The target is a DUF5615 family PIN-like protein from Pseudomonadota: MKFFFDNNLPPALAKALHALSEPTGHSASHLRDMFPAAIPDAEWIDALASESGWSIVTHDKLNKGLEREALRRAGLIVFFLDRGWSNHSFWDKAHNLVRWCPRIIDQSGGMRGGAAFKVPYNFSGKGQFEQVIL

The starting binder is a nanobody: EVQLVESGGGQVETGGSLRLSCQASGSILDLDEVAWFRQRPGKEREFVATIQIESGTLTYGSSVKGRFTISRDNAKSTVYLQMNSLKPEDTAVYYCYAREGKVESWGQGTQVTVSS

The two are predicted to dock like this:
């Protein structure tokens, strides 16, 4: 599985998650590794949709406007980090995202397209996602 | 801040080709990325193609993939956009963009007009 992190997350975190994921056949890429920093969000969504196997991990707010329509049209799997993530330090976010990674990977592995999930900041139980409508 | 000068624009018929050049004032090896954007009449500026300088990774906008090719010549400090199979909807002002760290630079643009 290929995971894409947008500008809402630091490139260093995507690089760390790539290193953790690669031994099991998964990869992580950051927007700045593939696209110019000035790219509008709908355009990188469309570019990813032209290739198979991408799942998107983004901090909330892409679920509206032209970006929502681009996500719906793309038919990709999307994980929205909910608002609870914005109130934490880099290292706290890194800790929690590493905890969530196995569940995000598992959720993507059985799917053929078009789904969106809200990822809460705190991992509890077996790591339940809320599925959301695009 | 790097200065960027585009050239190679002009008028061409549908199905034709053009090659745009973007010459940078310093070495492109010092840049993080160089990209092409375009602005069609009455539209917002849109992404066309990018090259990540260190990795050499190339990425294209969905509307141009398979028709356009970005490349570079380090010795000439120049990035190119080869545009093949041109269509009327490719008519736009094409802008060169570069980034070094947090500093972004834009060229003045070059007009491409594709006639039917």
């Amino acid at each position: 599985m290929k995971f894409f992190f947008d500008n809402n997350l630091p490139p260093a975190l995507a690089k760390a998650l790539h290193a953790l994921s690669e031994p099991t056949g998964h990869s992580a890429s950051h927007l700045r590794d593939m696209f110019p920093a000035a790219i509008p969000d709908a355009e990188w969504i469309d570019a990813l949709a032209s290739e198979s196997g991408w799942s998107i991990v983004t901090h909330d707010k892409l679920n509206k406007g032209l970006e929502r329509e681009a996500l719906r049209r793309a038919g990709l799997i999307v994980f929205f980090l909910d608002r609870g993530w914005s109130n934490h330090s880099f290292w706290d976010k890194a800790h929690n995202l590493v905890r969530w990674c196995p569940r995000i990977i598992d959720q993507s592995g059985g799917m053929r397209g078009g789904a969106a999930f809200k990822v809460p900041y705190n991992f509890s139980g077996k790591g339940q996602f809320e599925q959301v409508i695009l | 801040e790097v200065q960027l000068v585009e050239s190679g624009g002009g008028q061409v018929e549908t199905g034709g080709s053009l090659r745009l050049s973007c010459q940078a004032s310093g070495s492109i090896l010092d840049l993080d990325e160089v990209a092409w954007f375009r602005q069609r009449p009455g539209k917002e500026r849109e992404f066309v193609a990018t090259i990540q300088i260190e990795s050499g990774t190339l990425t294209y906008g969905s509307s141009v993939k398979g028709r356009f090719t970005i490349s570079r010549d380090n010795a000439k400090s120049t990035v190119y956009l080869q545009m093949n199979s041109l269509k009327p909807e490719d008519t736009a002002v094409y802008y060169c963009y570069a980034r070094e760290g947090k500093v972004e630079s834009w060229g003045q643009g070059t007009q491409v007009t594709v006639s039917s």

The site centres on the target loop F35 to I39, flanked by R32, D33 and M34 on one side and E43 to E51 on the other. Numbering is sequential along each chain, rather than by an antibody scheme. Every structure and effect described here is computed, not measured.

Binder Q52 rests against target D33, while E104 in CDR3 grazes target A37 and A38. Would Q52E+E104L help or hurt the interaction?

Result: It is predicted to hurt. The variant has no reliable placement, so contacts cannot show which change is responsible.

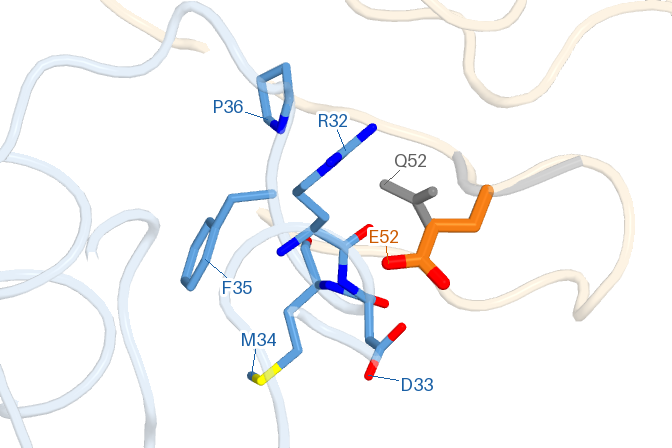
Q52E, overlaid on the earlier pose near target D33, with the old side chain gray, the new one orange and target residues blue. Dashes in these pictures mark polar contacts in a single prediction; some don't hold up in repeat predictions, and the text doesn't count them.

In CDR2, T50 touches target F35 and P36, Q52 touches target D33, and T59 meets target F35 and hydrogen-bonds to the M34 backbone. How would binding shift with T50M+Q52Y+T59F?

Result: It is expected to weaken, and the pose is uncertain. Three larger side chains may crowd this surface.

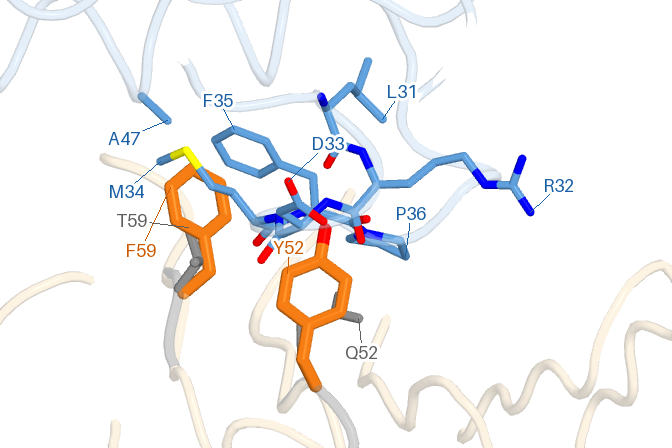
T59F and Q52Y, overlaid on the earlier pose near target D33, M34 and F35.

E33 in CDR1 contacts target P36 and hydrogen-bonds to the A37 backbone, while binder T50 touches target F35 and P36. Would you expect E33I+T50W to help engagement?

Result: No, it is predicted to hinder it, leaving no clear pose. Isoleucine's side chain cannot hydrogen-bond, and tryptophan may be too bulky.

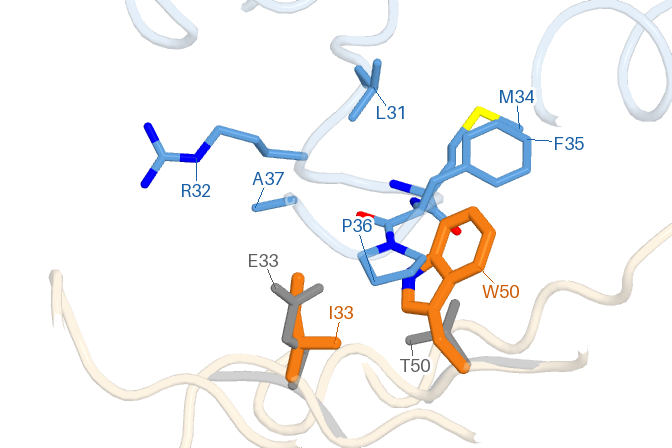
T50W and E33I, overlaid on the earlier pose near target F35, P36 and A37.

Binder E33 meets target P36 and A37, and binder Q52 meets target D33. With E33M+Q52R, is binding tightened or loosened?

Result: Loosened, the prediction suggests. Arginine could in principle pair with target D33, but no dependable pose supports that.

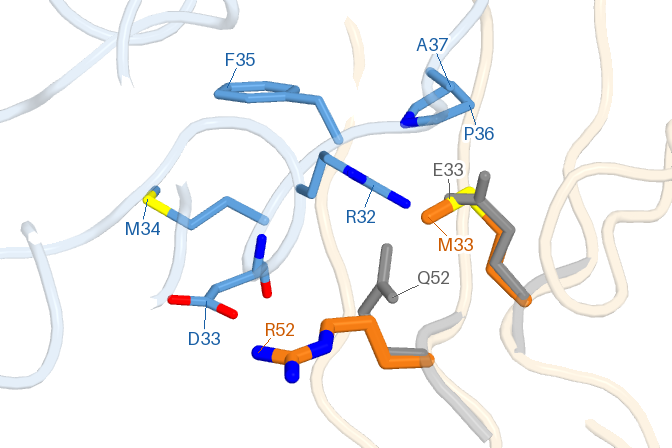
E33M and Q52R, overlaid on the earlier pose near target D33, P36 and A37.

Binder E104 only brushes target A37 and A38. Determine whether binding rises after E104L alone.

Result: Yes, predicted binding rises, and this variant becomes the running best. L104 makes no lasting contact, but binder Y97 gains a hydrogen bond to the target A37 backbone, suggesting an indirect benefit. This points to Q52E as the first variant's liability, perhaps through repulsion from target D33.

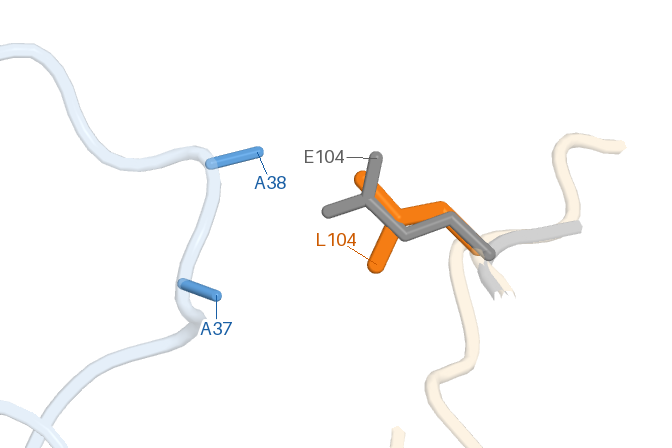
E104L beside target A37 and A38.

Binder T59 hydrogen-bonds to the target M34 backbone and leans on F35. Would T59L help or hurt?

Result: It is predicted to hurt greatly, with no settled pose. Leucine lacks threonine's hydroxyl, and in this background perhaps nothing makes up for the lost bond.

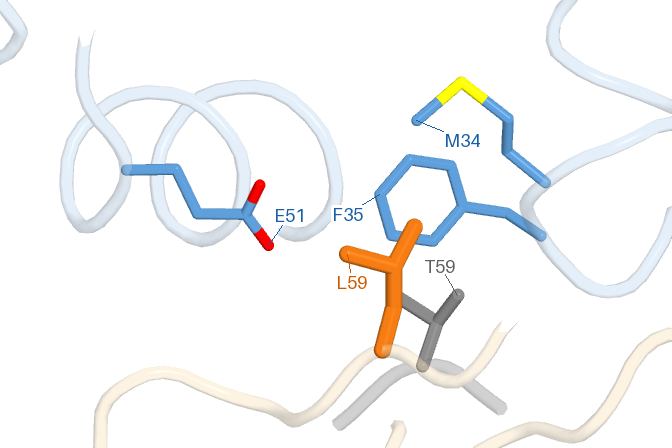
T59L beside target M34, F35 and E51.

In CDR3, Y97 touches target P36 and A38 and bonds to the A37 backbone, while R99 lies near the like-charged target R32. How would binding shift with Y97L+R99K?

Result: It is expected to weaken sharply, and the placement is unreliable. Lysine keeps the charge, so losing tyrosine's ring and hydroxyl is a plausible cause, though neither change is isolated.

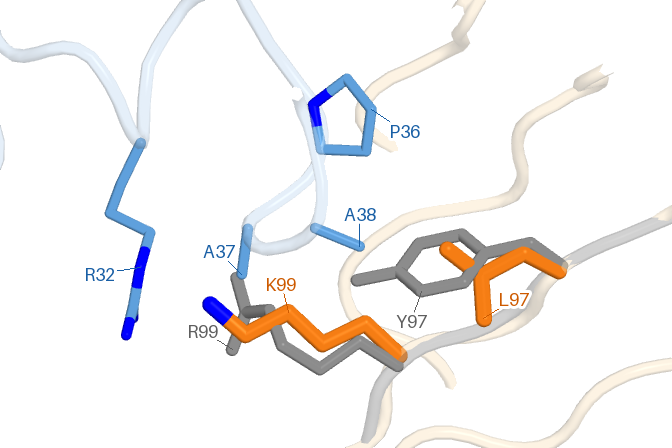
Y97L and R99K, overlaid on the earlier pose near target R32, P36 and A37.

K102 in CDR3 has no consistent target contact. Would you expect K102D to help engagement?

Result: No, modelled engagement seems unaffected, and the running best stands. D102 only grazes target R32, apparently too lightly for the opposite charges to matter.

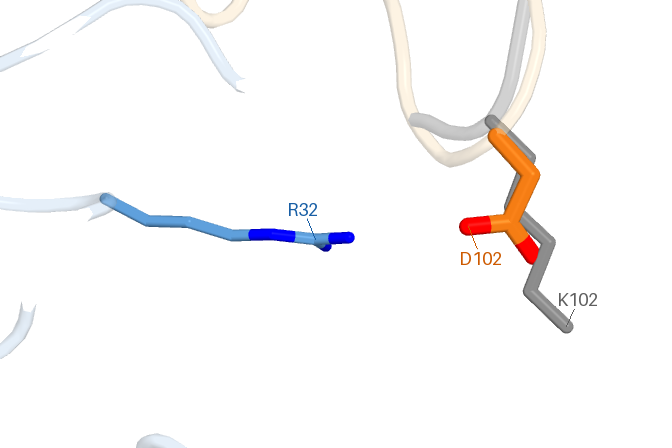
K102D beside target R32.

Binder Q52 lies against target D33. With Q52Y alone, is binding tightened or loosened?

Result: Greatly loosened in the prediction, with no trustworthy pose. The position may suit a slim, neutral amide better than a broad ring.

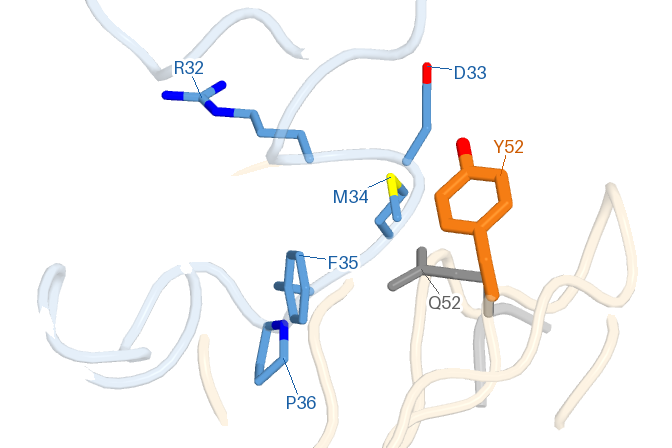
Q52Y beside target D33 and M34.

Binder E33 contacts target P36 and the A37 backbone, binder T59 contacts target F35 and the M34 backbone, and binder K102 has no steady partner. Determine whether binding rises after E33Q+T59L+K102D.

Result: Yes, computed binding rises, and all three changes join the running best. Q33 hydrogen-bonds to the backbones of target R32 and F35, L59 nestles against target M34, F35 and E51, and D102 forms a salt bridge with target R32. Binder Q52 gains packing and a backbone hydrogen bond at target M34, and framework K65 bonds to the target S50 backbone. Binder T50 and Y97 lose touch with target F35 and A38, respectively.

Alone, T59L is harmful and K102D neutral, so context matters. Binder Q52 may take over the bond to target M34, making leucine acceptable.

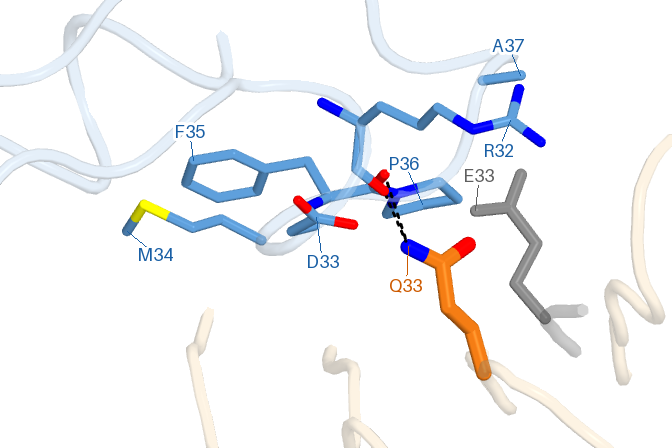
E33Q beside target R32, F35 and P36.

Binder L59 touches target M34, F35 and E51, binder Y97 meets target P36 and A37, and binder R99 lies against target R32. Would L59V+Y97R+R99I help or hurt?

Result: It is predicted to hurt badly, and no clear pose emerges. Three contacting side chains change together, so the blame cannot be assigned.

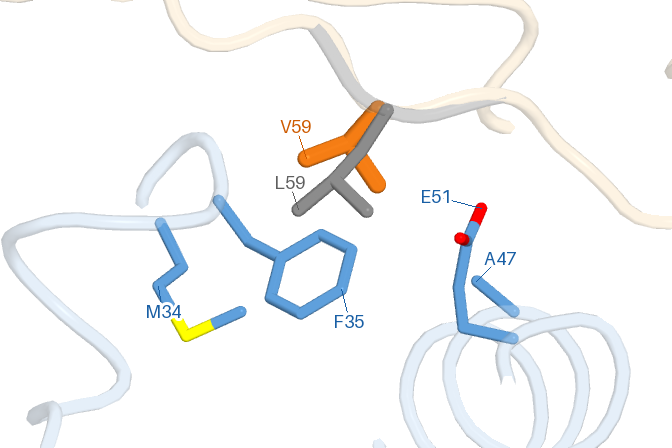
L59V, overlaid on the earlier pose near target M34, F35 and E51.

I53 in CDR2 makes no stable contact, and binder L104 just skims target A37. How would binding shift with I53F+L104V?

Result: It is expected to strengthen, and both changes enter the running best. Neither new residue steadily touches the target, so contacts do not explain the gain.

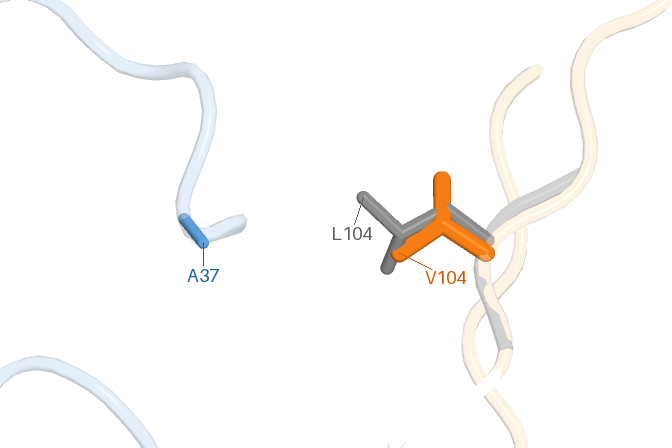
L104V near target A37.

Binder T50 rests on target P36, and G101 in CDR3 hydrogen-bonds through its backbone to target R32. Would you expect T50V+G101Y to help engagement?

Result: No, predicted engagement is about the same, and neither change is kept. Both contacts persist, probably because valine matches threonine's size and a backbone bond needs no particular side chain.

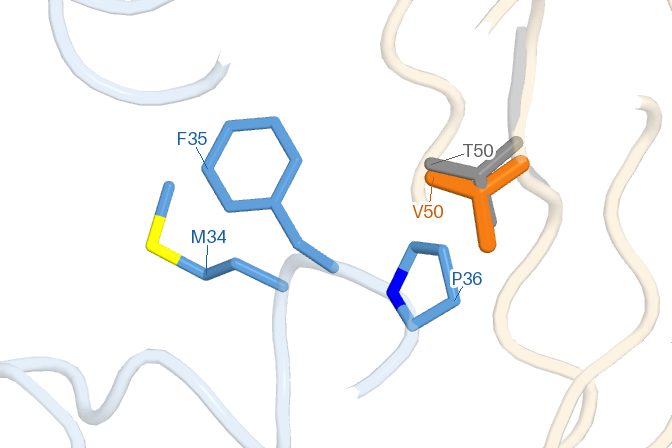
T50V beside target M34, F35 and P36.

Binder Y97 touches target P36 and bonds to the A37 backbone, while binder R99 contacts target R32. With Y97S+R99Q, is binding tightened or loosened?

Result: Much loosened, as modelled. S97 loses steady contact, although Q99 picks up a bond to the target A37 backbone. Binder Q33 shifts from target R32 to F35 and P36, and binder L59 leaves target E51. Replacing the hydrogen bond alone seems insufficient to preserve the interface.

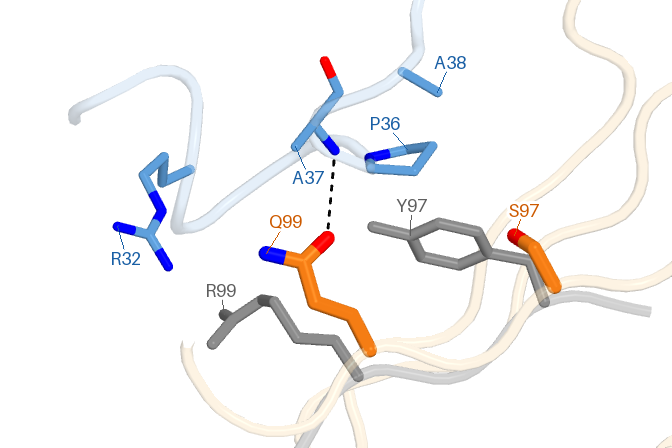
R99Q and Y97S beside target R32, P36 and A37.

Binder R99 sits against target R32, both positively charged. Determine whether binding rises after R99D.

Result: No, predicted binding falls steeply. D99 merely brushes target P36 and does not pair with R32. Binder Q33 trades its bond to target R32 for contact with P36, binder Q52 loses its bond to target M34, and binder L59 leaves target E51. Arginine's long side chain may provide packing that outweighs the repulsion.

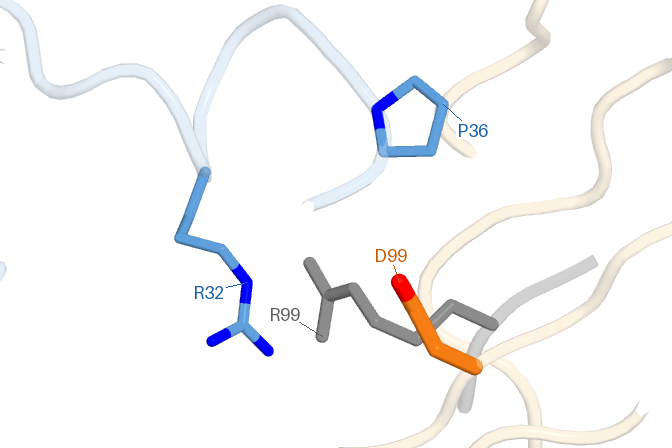
R99D near target R32 and P36.

Binder T50 presses against target P36. Would T50G help or hurt?

Result: It is predicted to hurt severely, with no reliable placement. Glycine may leave a gap beside the proline or make CDR2 too flexible, whereas valine preserves the packing.

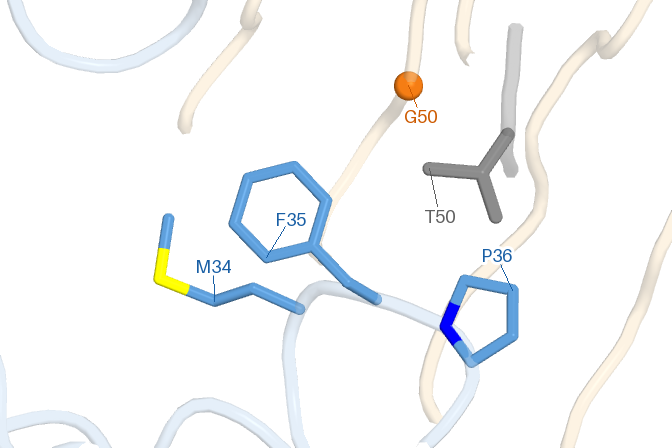
T50G beside target M34, F35 and P36.

The best design overall carries E33Q+I53F+T59L+K102D+E104V and is predicted to bind far better than the start, with moderate confidence in its interface: EVQLVESGGGQVETGGSLRLSCQASGSILDLDQVAWFRQRPGKEREFVATIQFESGTLLYGSSVKGRFTISRDNAKSTVYLQMNSLKPEDTAVYYCYAREGDVVSWGQGTQVTVSS

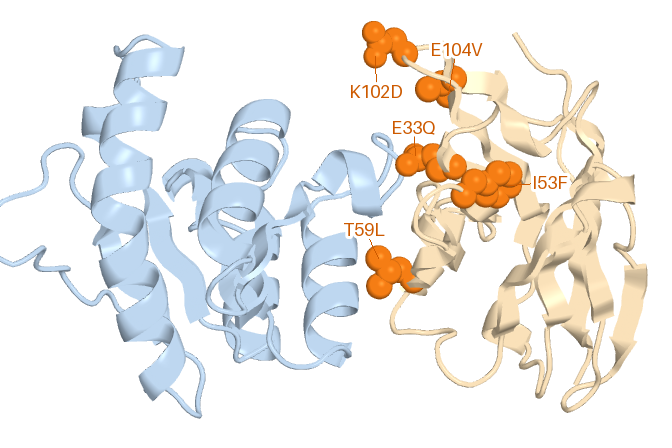
The final complex, with the target pale blue, the binder pale orange and side chains that differ from the start as orange spheres.

The predictions favor a binder that surrounds target P36 and its loop with close packing. Binder A35, F37, F47 and W106 supply much of this, though none is varied here. Position 50 appears to need a compact, branched side chain such as threonine or valine. Tyrosine at 97 offers both packing and a bond to the target backbone, and every variant replacing it fares far worse, although each also changes R99.

Around that core, the predictions favor neutral amides at binder 33 and 52 to bond with the backbones of target R32 and M34. Target R32 also takes packing from binder R99, a backbone bond from position 101 and a salt bridge from D102, while binder K65 engages target S50 and E51. Leucine at 59 is favored only alongside Q33 and D102. A hydrophobic residue is preferred to glutamate at 104, with valine's gain seen only together with F53.

The changes to avoid are glycine at 50, tyrosine and probably glutamate at 52, several bulky additions to CDR2 at once, and reversing the charge of binder R99 simply because it neighbours another arginine.